# Designing a minibinder against a bacterial hemerythrin-like protein

The surface our binder covers is made of helices and an exposed loop. A tryptophan and a methionine form a hydrophobic patch, with acidic side chains on one flank and arginines and lysines on the other. It belongs to a bacterial hemerythrin-like domain-containing protein.

Here is the target: MAISKELKAAVLSMTREEKDKLLVRLINKHKDLQEQLQFQLIEGGETVQERRDAIQNTIDRLYKLEPDSSGWLMMDMRKIHSMITYHVKITKDKYGEIELVLYLLNQCFEKQLPYVQKYTSKTDGIAEYIAKRTEAVLKKIPKLHEDIQFEFMEEANALLERVHTYAPATYARQLGLPKRIEVS

We start from this 90-residue minibinder: GETPKEESARRRAARKANYPKLIALAKEKGLEIDPETMTLTLTKEQADLFPALFALVFGMSFDPEDFDEFYYNPETDTYTIDLDEFEPDN

Predicted structure:
């Protein structure tokens, strides 16, 4: 939440020396802030693709492992999604967010189909999770410039076909997910 | 290093050992489990307990926004978790 106007004014009136000391103390205390400043000031924002590739490699390694149940597959996917969310927090990479989420979901169907193929009581949780995550990522695409939206259409529509075909289908219908999307 | 097959086996063994611990700890904390469905139903007041118990037992935590988004049932104002989904298939 935004700081109060009174607190903001008090902070802005601090001397440069006081601000410098407070800033270093806050950076030392907060790992997220350290990583944001490392990305912005030291890396100059140049490492976005390297960071995307590292997450994709993690997704690839995950899907080589036996998940043992649909619930644990879902938990593994939630962990990867947290990594993607953290990446966006650090780098503000909205393109990579959509790219990586679409990859996570589509590769799940390609590599882990037995755990997401049929709707059963054991796949209910992951079916709902995948449908809701699909809804969330699809809502982000129209916020992009139309040229960028175009780049996602193939992967987004492959995902939509899969969520309407496999275990998530009931939840996809409940959420009103379209069968197909186009650039808007 | 550890091969994917070896890592899978290690993960499987840990999950098998930890599933009954999660069940026992939930019962110890007085959380309601339907024994026929293995469904855990939490009130809003209880909602912090399951992520903490899960993290303690499995060493993984839920993102708070994920937990609310995917387990919260607004029709009943409860959180419903199917514990059976965490029992390994073998």
């Amino acid at each position: 939440m935004a700081i109060s106007k009174e607190l903001k004014a008090a902070v802005l009136s601090m001397t440069r020396e006081e601000k410098d000391k407070l800033l270093v103390r806050l950076i030392n205390k907060h790992k997220d802030l350290q990583e944001q400043l490392q990305f912005q000031l030291i890396e100059g924002g140049e490492t976005v693709q390297e960071r995307r590739d590292a997450i994709q490699n993690t997704i690839d390694r995950l899907y080589k492992l036996e998940p043992d149940s649909s619930g644990w597959l879902m938990m593994d996917m939630r962990k990867i999604h947290s990594m993607i969310t953290y990446h966006v927090k650090i780098t503000k990479d909205k393109y990579g967010e959509i790219e990586l989420v679409l990859y996570l979901l589509n590769q799940c169907f390609e590599k882990q189909l037995p755990y997401v193929q049929k709707y059963t009581s054991k796949t209910d949780g992951i079916a709902e999770y995948i449908a809701k995550r699909t809804e969330a990522v699809l809502k982000k695409i129209p916020k992009l410039h139309e040229d960028i939206q175009f780049e996602f259409m193939e992967e987004a529509n492959a995902l939509l076909e899969r969520v309407h075909t496999y275990a998530p289908a009931t939840y996809a219908r409940q959420l009103g997910l379209p069968k197909r999307i186009e650039v808007s | 290093g550890e091969t994917p097959k070896e890592e899978s086996a290690r993960r499987r063994a840990a999950r098998k050992a930890n599933y009954p611990k999660l069940i026992a700890l939930a019962k110890e904390k007085g959380l309601e489990i339907d024994p026929e469905t293995m469904t855990l139903t939490l009130t809003k007041e209880q909602a912090d307990l399951f992520p903490a118990l899960f993290a303690l037992v499995f060493g993984m935590s839920f993102d708070p926004e994920d937990f609310d988004e995917f387990y919260y049932n607004p029709e009943t104002d409860t959180y419903t978790i199917d514990l059976d989904e965490f029992e390994p298939d073998n």

All the structures and effects that follow are computed predictions, and real binding may differ.

The binder's first helix runs along the target's loop, where binder Arg11, Arg12 and Arg15 make salt bridges to the acidic flank, Asp68 and Asp76. Binder Phe54, Phe58, Met60, Phe62 and Phe86 gather around target Trp72 and Met75. The binder's third helix faces target Arg78, Lys132 and Arg133. Each mutant is made from, and compared with, the best design so far, which we call the incumbent.

Mutant 1. We begin with F58S/E85N. Binder Phe58 rests against target Trp72. Glu85, in a binder loop, hydrogen-bonds with target Ser69, Gly71 and Gly125, leans on Lys122 and sits near the like charge of Asp124. Predicted binding is weaker. Ser58 still reaches Trp72, while Asn85 settles against target Gly71 and Met74 and bonds to the backbone of Trp72. Losing an aromatic ring may cost more than removing a repulsion gains, but we cannot separate the two mutations.

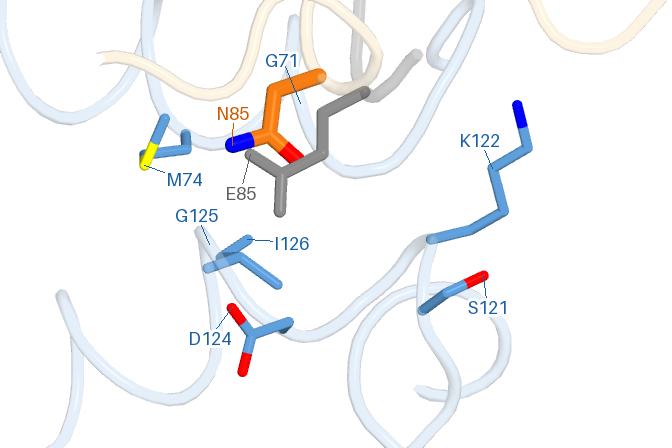
E85N, with the old side chain in gray, the new one in orange, and target residues including Gly71, Met74, Lys122 and Asp124 in blue. Here and below, any dashes link polar atoms that lie close in one sampled model; the description keeps to bonds found in a majority of the models.

Mutant 2. E7D/F70L changes two helices. Binder Glu7 lies against target Leu65, and binder Phe70 sits among target Arg78, Tyr129, Lys132 and Arg133. Computed binding goes down sharply. The binder can no longer be placed reliably, so there are no new contacts to read. A flat ring suits the long stems of arginine and lysine, which makes the loss of Phe70 a plausible cause, though shortening Glu7 may contribute.

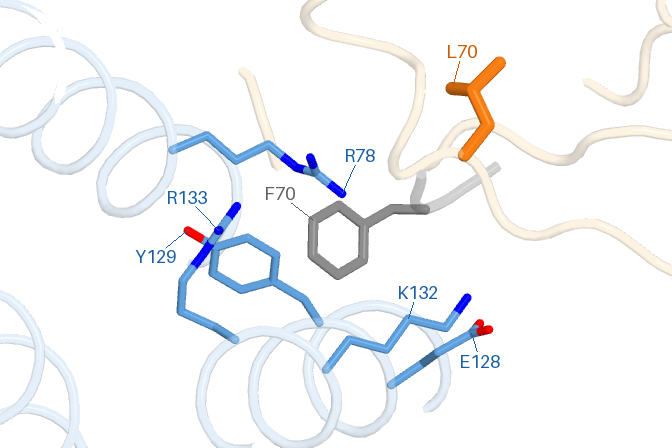
F70L, superimposed on the incumbent's pose, with target Arg78, Glu128, Tyr129, Lys132 and Arg133.

Mutant 3. Y71I replaces a tyrosine in the binder's third helix that only grazes target Met74 and Arg78. The result is weaker predicted binding. Ile71 finds no lasting contact, and although binder Phe67 now meets target Met75, Phe70 loses its hold on target Tyr129 and Lys132. The tyrosine may help position its neighbor, a job that isoleucine, branched close to the backbone, could do less well.

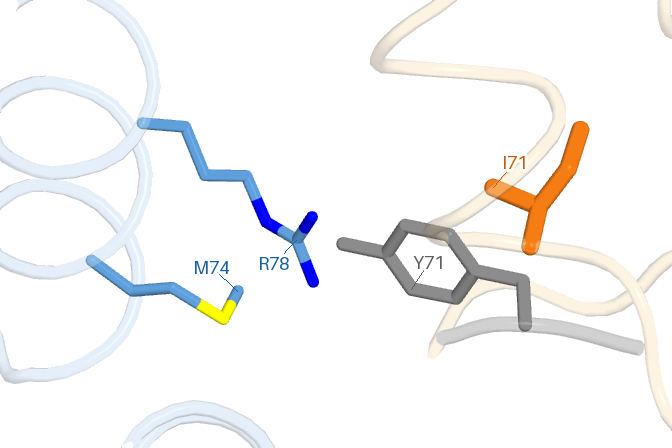
Y71I beside target Met74 and Arg78.

Mutant 4. D66E lengthens an acidic side chain in the same helix by one carbon. Binder Asp66 forms salt bridges with target Arg78 and Arg133. Computed binding goes up, and this mutant becomes the incumbent. The glutamate keeps both bridges and adds a hydrogen bond to target His81, while binder Arg11 gains one to the backbone of the target's own Glu66. The extra reach probably lets the same charge sit more comfortably between the arginines.

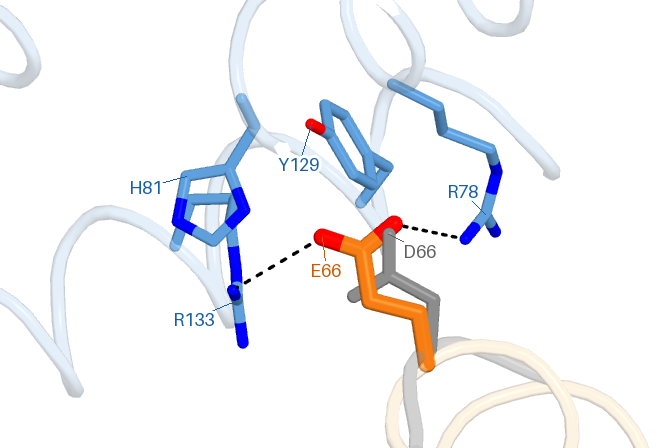
D66E with target Arg78, His81, Tyr129 and Arg133.

Mutant 5. Carrying D66E forward, we come to S8Q/E85Q. Ser8, in the binder's first helix, hydrogen-bonds to the backbone of target Glu66, and binder Glu85 now merely skims the region around target Gly71. Predicted binding is weaker. Gln8 keeps the bond and adds packing, and the backbone of Gln85 bonds to target Ser69, but binder Arg11 and Arg15 lose their hydrogen bonds to the target loop's backbone. Perhaps the larger Gln8 nudges the helix, though either mutation could be responsible.

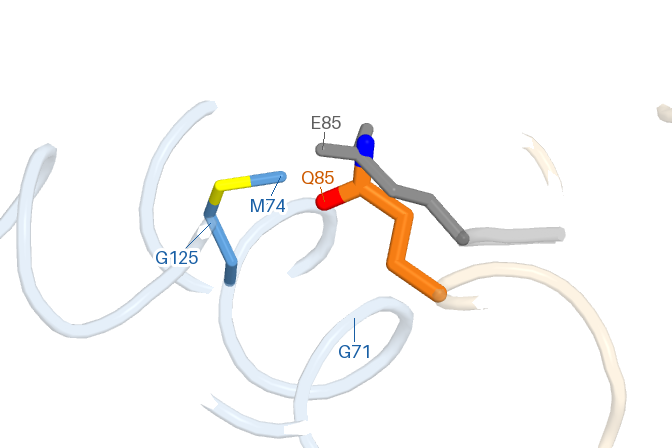
E85Q near target Gly71, Met74 and Gly125.

Mutant 6. A52D puts a charge in the binder's second helix, at an alanine with no persistent target contact. Computed binding goes down a long way. Asp52 does not engage the target either, yet the interface shifts: despite some new contacts, binder Phe54 comes off target Trp72, and binder Arg15 loses its salt bridge to Asp68. Aspartate is a poor helix former and costly to bury, so it may disturb the helix that presents Phe54.

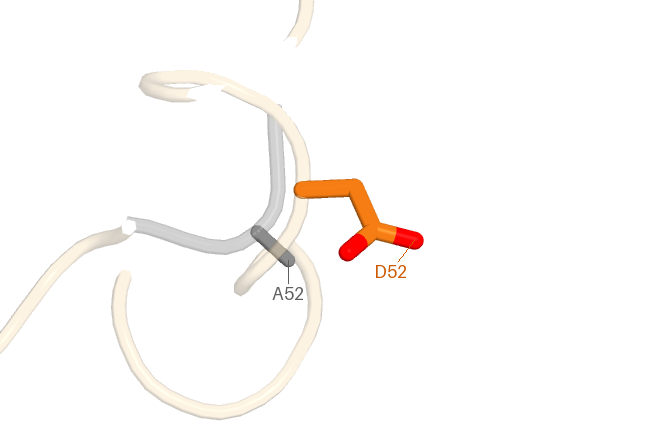
A52D, with no target residue close enough to show.

Mutant 7. Next is F54L/E66Y. Binder Phe54 covers target Trp72 and Met75, while binder Glu66 engages target Arg78, Arg133 and His81. Here predicted binding comes out weaker. Leu54 keeps just a light touch on Met75. Tyr66 lies against His81 and hydrogen-bonds to target Thr85 and, through its backbone, Arg78, but it cannot form the salt bridges. Lost charge, reduced hydrophobic cover or both seem to outweigh the new contacts.

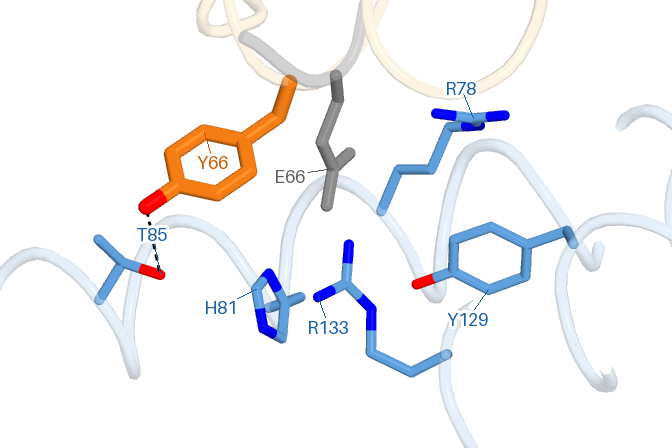
E66Y with target Arg78, His81, Thr85, Tyr129 and Arg133.

Mutant 8. R15E/F62Q alters the binder's first helix and a loop. Arg15 pairs with target Asp68 and Asp76, bonds to the backbone of Pro67 and lies against Trp72, while Phe62 contacts target Met75. Predicted binding is far weaker, and no dependable arrangement of the complex emerges. A glutamate between two aspartates should be repelled, and glutamine is a poorer partner for methionine than phenylalanine is. Either change could account for the drop.

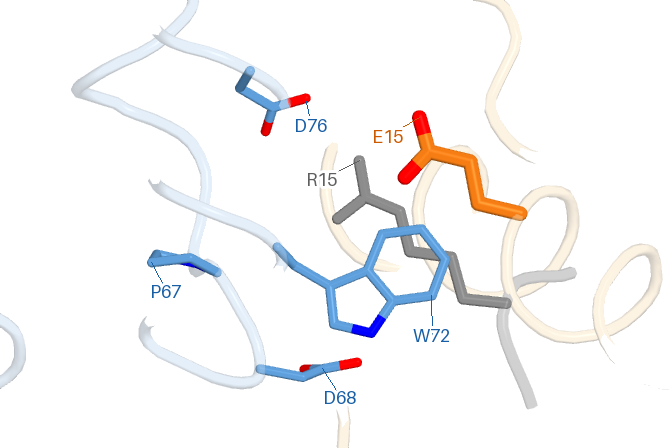
R15E among target Pro67, Asp68, Trp72 and Asp76.

Mutant 9. In P64A/E87K, Pro64 of the binder's third helix has no regular target partner, and Glu87, in a binder loop, just brushes target Ser69. Predicted binding is stronger, so both mutations join D66E in the incumbent. Ala64 stays off the target and Lys87 only grazes Ser69 and Trp72, but binder Phe70 gains packing against target Arg133. Replacing proline may relax the helix, or lysine may suit the nearby acidic loop of the target. The contacts do not settle which mutation helps.

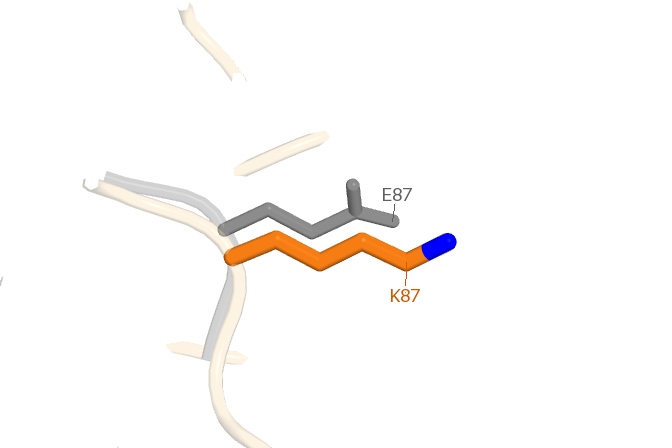
E87K, with no target residue near enough to be drawn.

Mutant 10. Now consider R12K/F58H. Arg12, in the binder's first helix, lies against target Asp68 and forms a salt bridge with it, and binder Phe58 contacts target Trp72. Computed binding is about the same, and the incumbent stays. Lys12 touches Asp68 without the bridge, and His58 still meets Trp72, while binder Glu66 and Phe70 lose some packing on the target's arginines. Histidine's ring may be a passable substitute here.

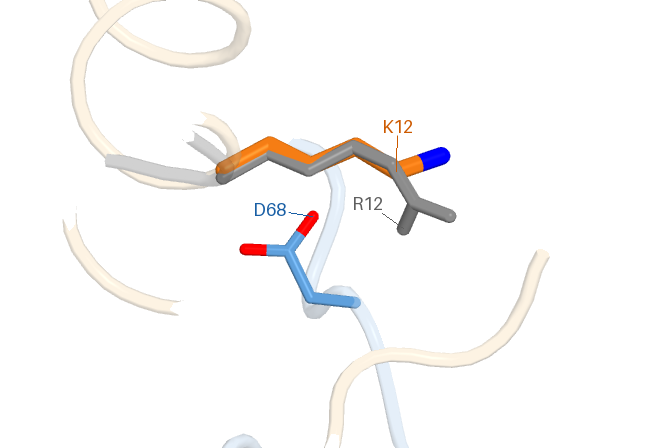
R12K beside target Asp68.

Mutant 11. R12K now comes alone, isolating the binder arginine that pairs with target Asp68. Predicted binding is essentially unchanged. Lysine again keeps the packing and gives up the salt bridge. That bridge looks dispensable, possibly because binder Arg15 also pairs with Asp68.

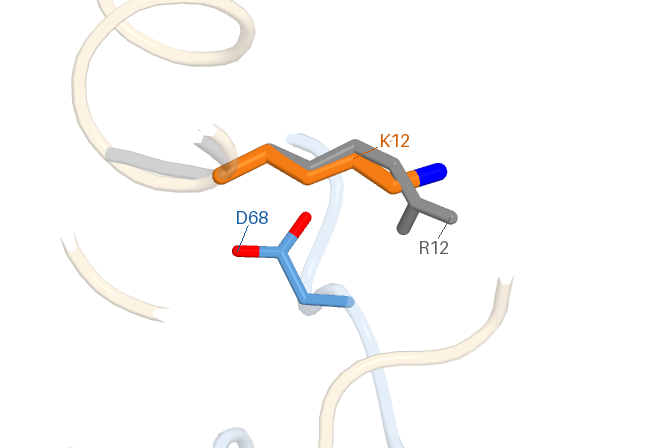
R12K and target Asp68.

Mutant 12. F58H/E75K combines the histidine, in place of the binder ring that meets target Trp72, with a charge reversal at a binder loop position that is off the interface. Computed binding goes down. His58 keeps its contact, Lys75 makes no stable one, and binder Phe70 slips off target Arg133. Mutant 10 tolerates both the histidine and that slip, so suspicion falls on E75K or the combination, although the contacts offer no mechanism.

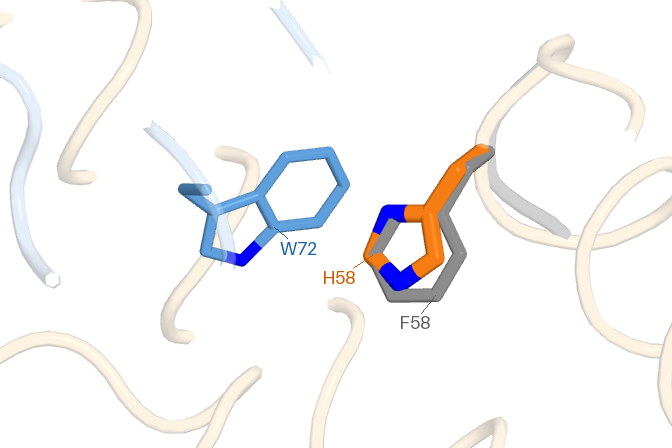
F58H against target Trp72.

Mutant 13. A55K places a long, charged side chain in the binder's second helix, where alanine makes no sustained contact with the target. Predicted binding hardly moves. Lys55 also stays clear, and binder Glu66 and Phe70 lose packing on target Arg78 and Arg133, respectively, at no evident cost. The lysine can presumably reach solvent.

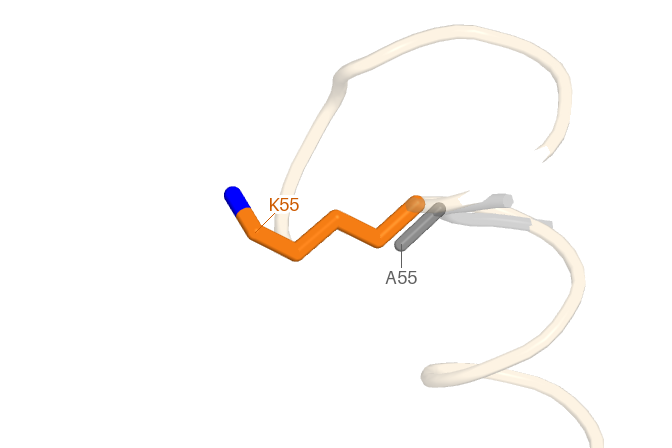
A55K, with no target residue within drawing range.

Mutant 14. R12K/E32D pairs the change opposite target Asp68 with a shorter acid in a binder loop, where Glu32 has no consistent target partner. Computed binding holds level. Lys12 rests on Asp68 with no salt bridge, and Asp32 remains outside the interface. Both mutations preserve charge, which may be why they are tolerated.

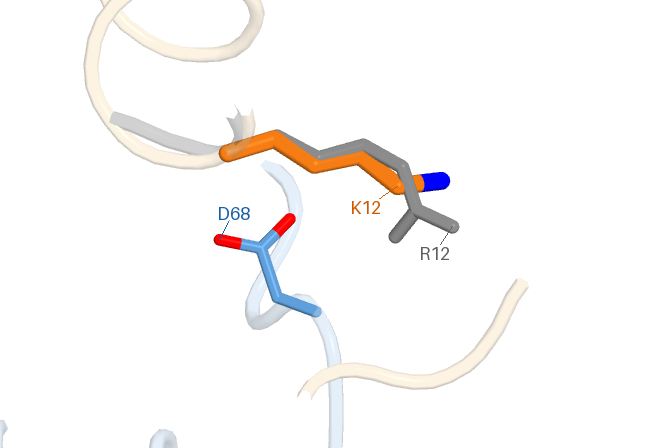
R12K next to target Asp68.

Mutant 15. P4W sits at the start of the binder's first helix, where proline lightly touches target Lys64 and Leu65. We see no appreciable change in predicted binding, so the mutation is not kept. Yet Trp4 does lie against target Arg61, Lys64 and Leu65. Added contact at this edge may repay no more than the cost of holding a large side chain in place.

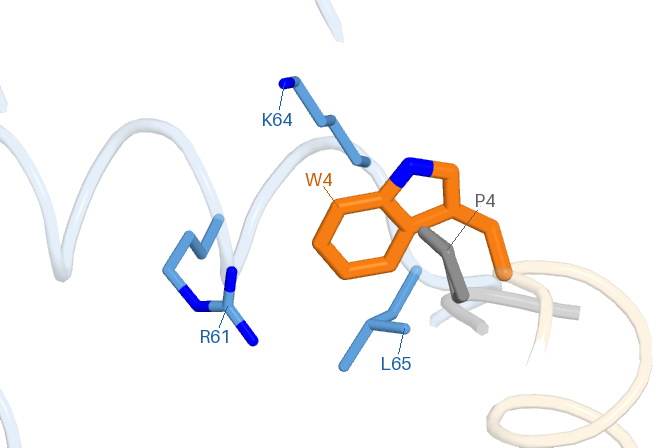
P4W with target Arg61, Lys64 and Leu65.

Mutant 16. R12K/A52D revisits the binder arginine paired with target Asp68 and the second-helix alanine that lies off the interface. Predicted binding is weaker. Lys12 behaves as before and Asp52 has no target partner, but binder Glu69 loses a salt bridge to target Arg133, and Phe70 loses its packing there. Since R12K alone is neutral, A52D is the likely cause, as in the larger drop of mutant 6, again perhaps by straining the binder's fold.

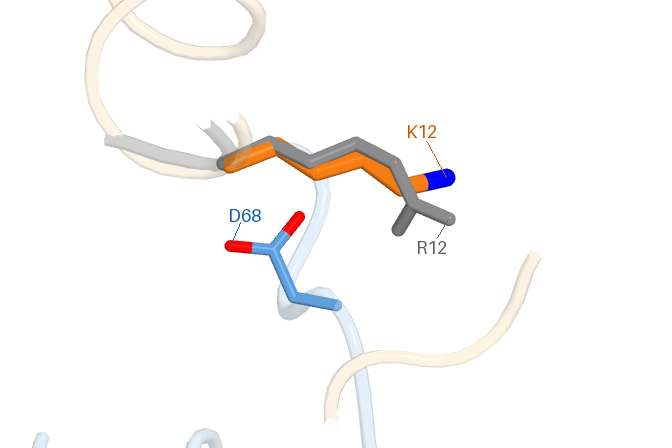
R12K shown with target Asp68.

Mutant 17. A26L/T39I adds hydrophobic bulk to the binder's first helix and first strand, at residues with no lasting target contact. Computed binding stays about where it is, and the incumbent remains. Neither new side chain engages the target, which suggests the binder absorbs both without disturbing its binding face.

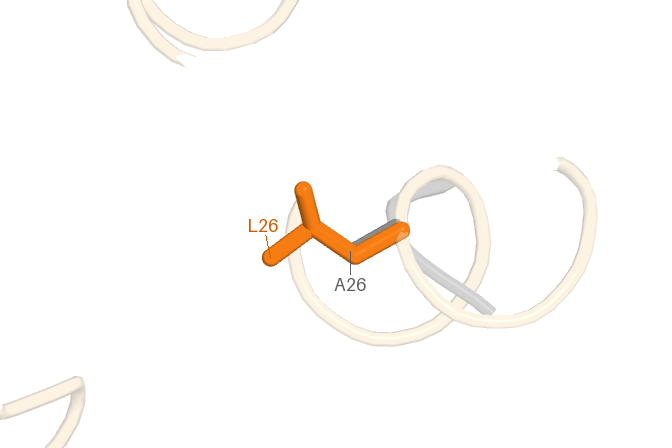
A26L, with no target residue close enough to appear.

The best design overall is mutant 9, which carries P64A/D66E/E87K: GETPKEESARRRAARKANYPKLIALAKEKGLEIDPETMTLTLTKEQADLFPALFALVFGMSFDAEEFDEFYYNPETDTYTIDLDEFKPDN

Its predicted binding is far stronger than that of the starting design, and its interface is modelled with confidence.

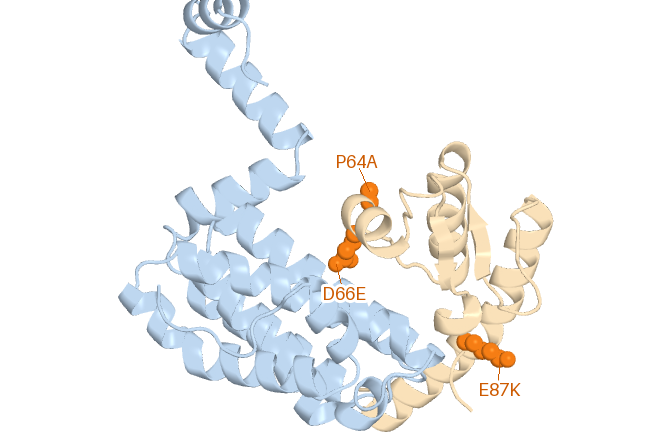
The whole final complex, with the target in pale blue, the binder in pale orange, and the side chains changed by P64A/D66E/E87K as orange spheres.

So what does this target want from a binder? At the center, the predictions favor large hydrophobic side chains over target Trp72 and Met75, supplied by binder Phe54, Phe58, Met60, Phe62 and Phe86. Toward target Asp68 and Asp76 they favor positive charge, with binder Arg11 and Arg15 making salt bridges and position 12 accepting arginine or lysine. Binder Ser8, Glu85 and Asp89 add hydrogen bonds along the target's loop. On the basic flank, they favor glutamate over aspartate at binder position 66, reaching target Arg78 and Arg133, with the ring of binder Phe70 packed alongside. Binder Ala64 and Lys87 are favored as a pair.

The predictions argue against aspartate at binder position 52 and isoleucine at 71, although neither makes a lasting target contact. With less certainty, because these mutations come in pairs, they also disfavor reversing the charge of binder Arg15 or Glu75, turning Glu85 into an amide, and trading the interface phenylalanines for nonaromatic side chains.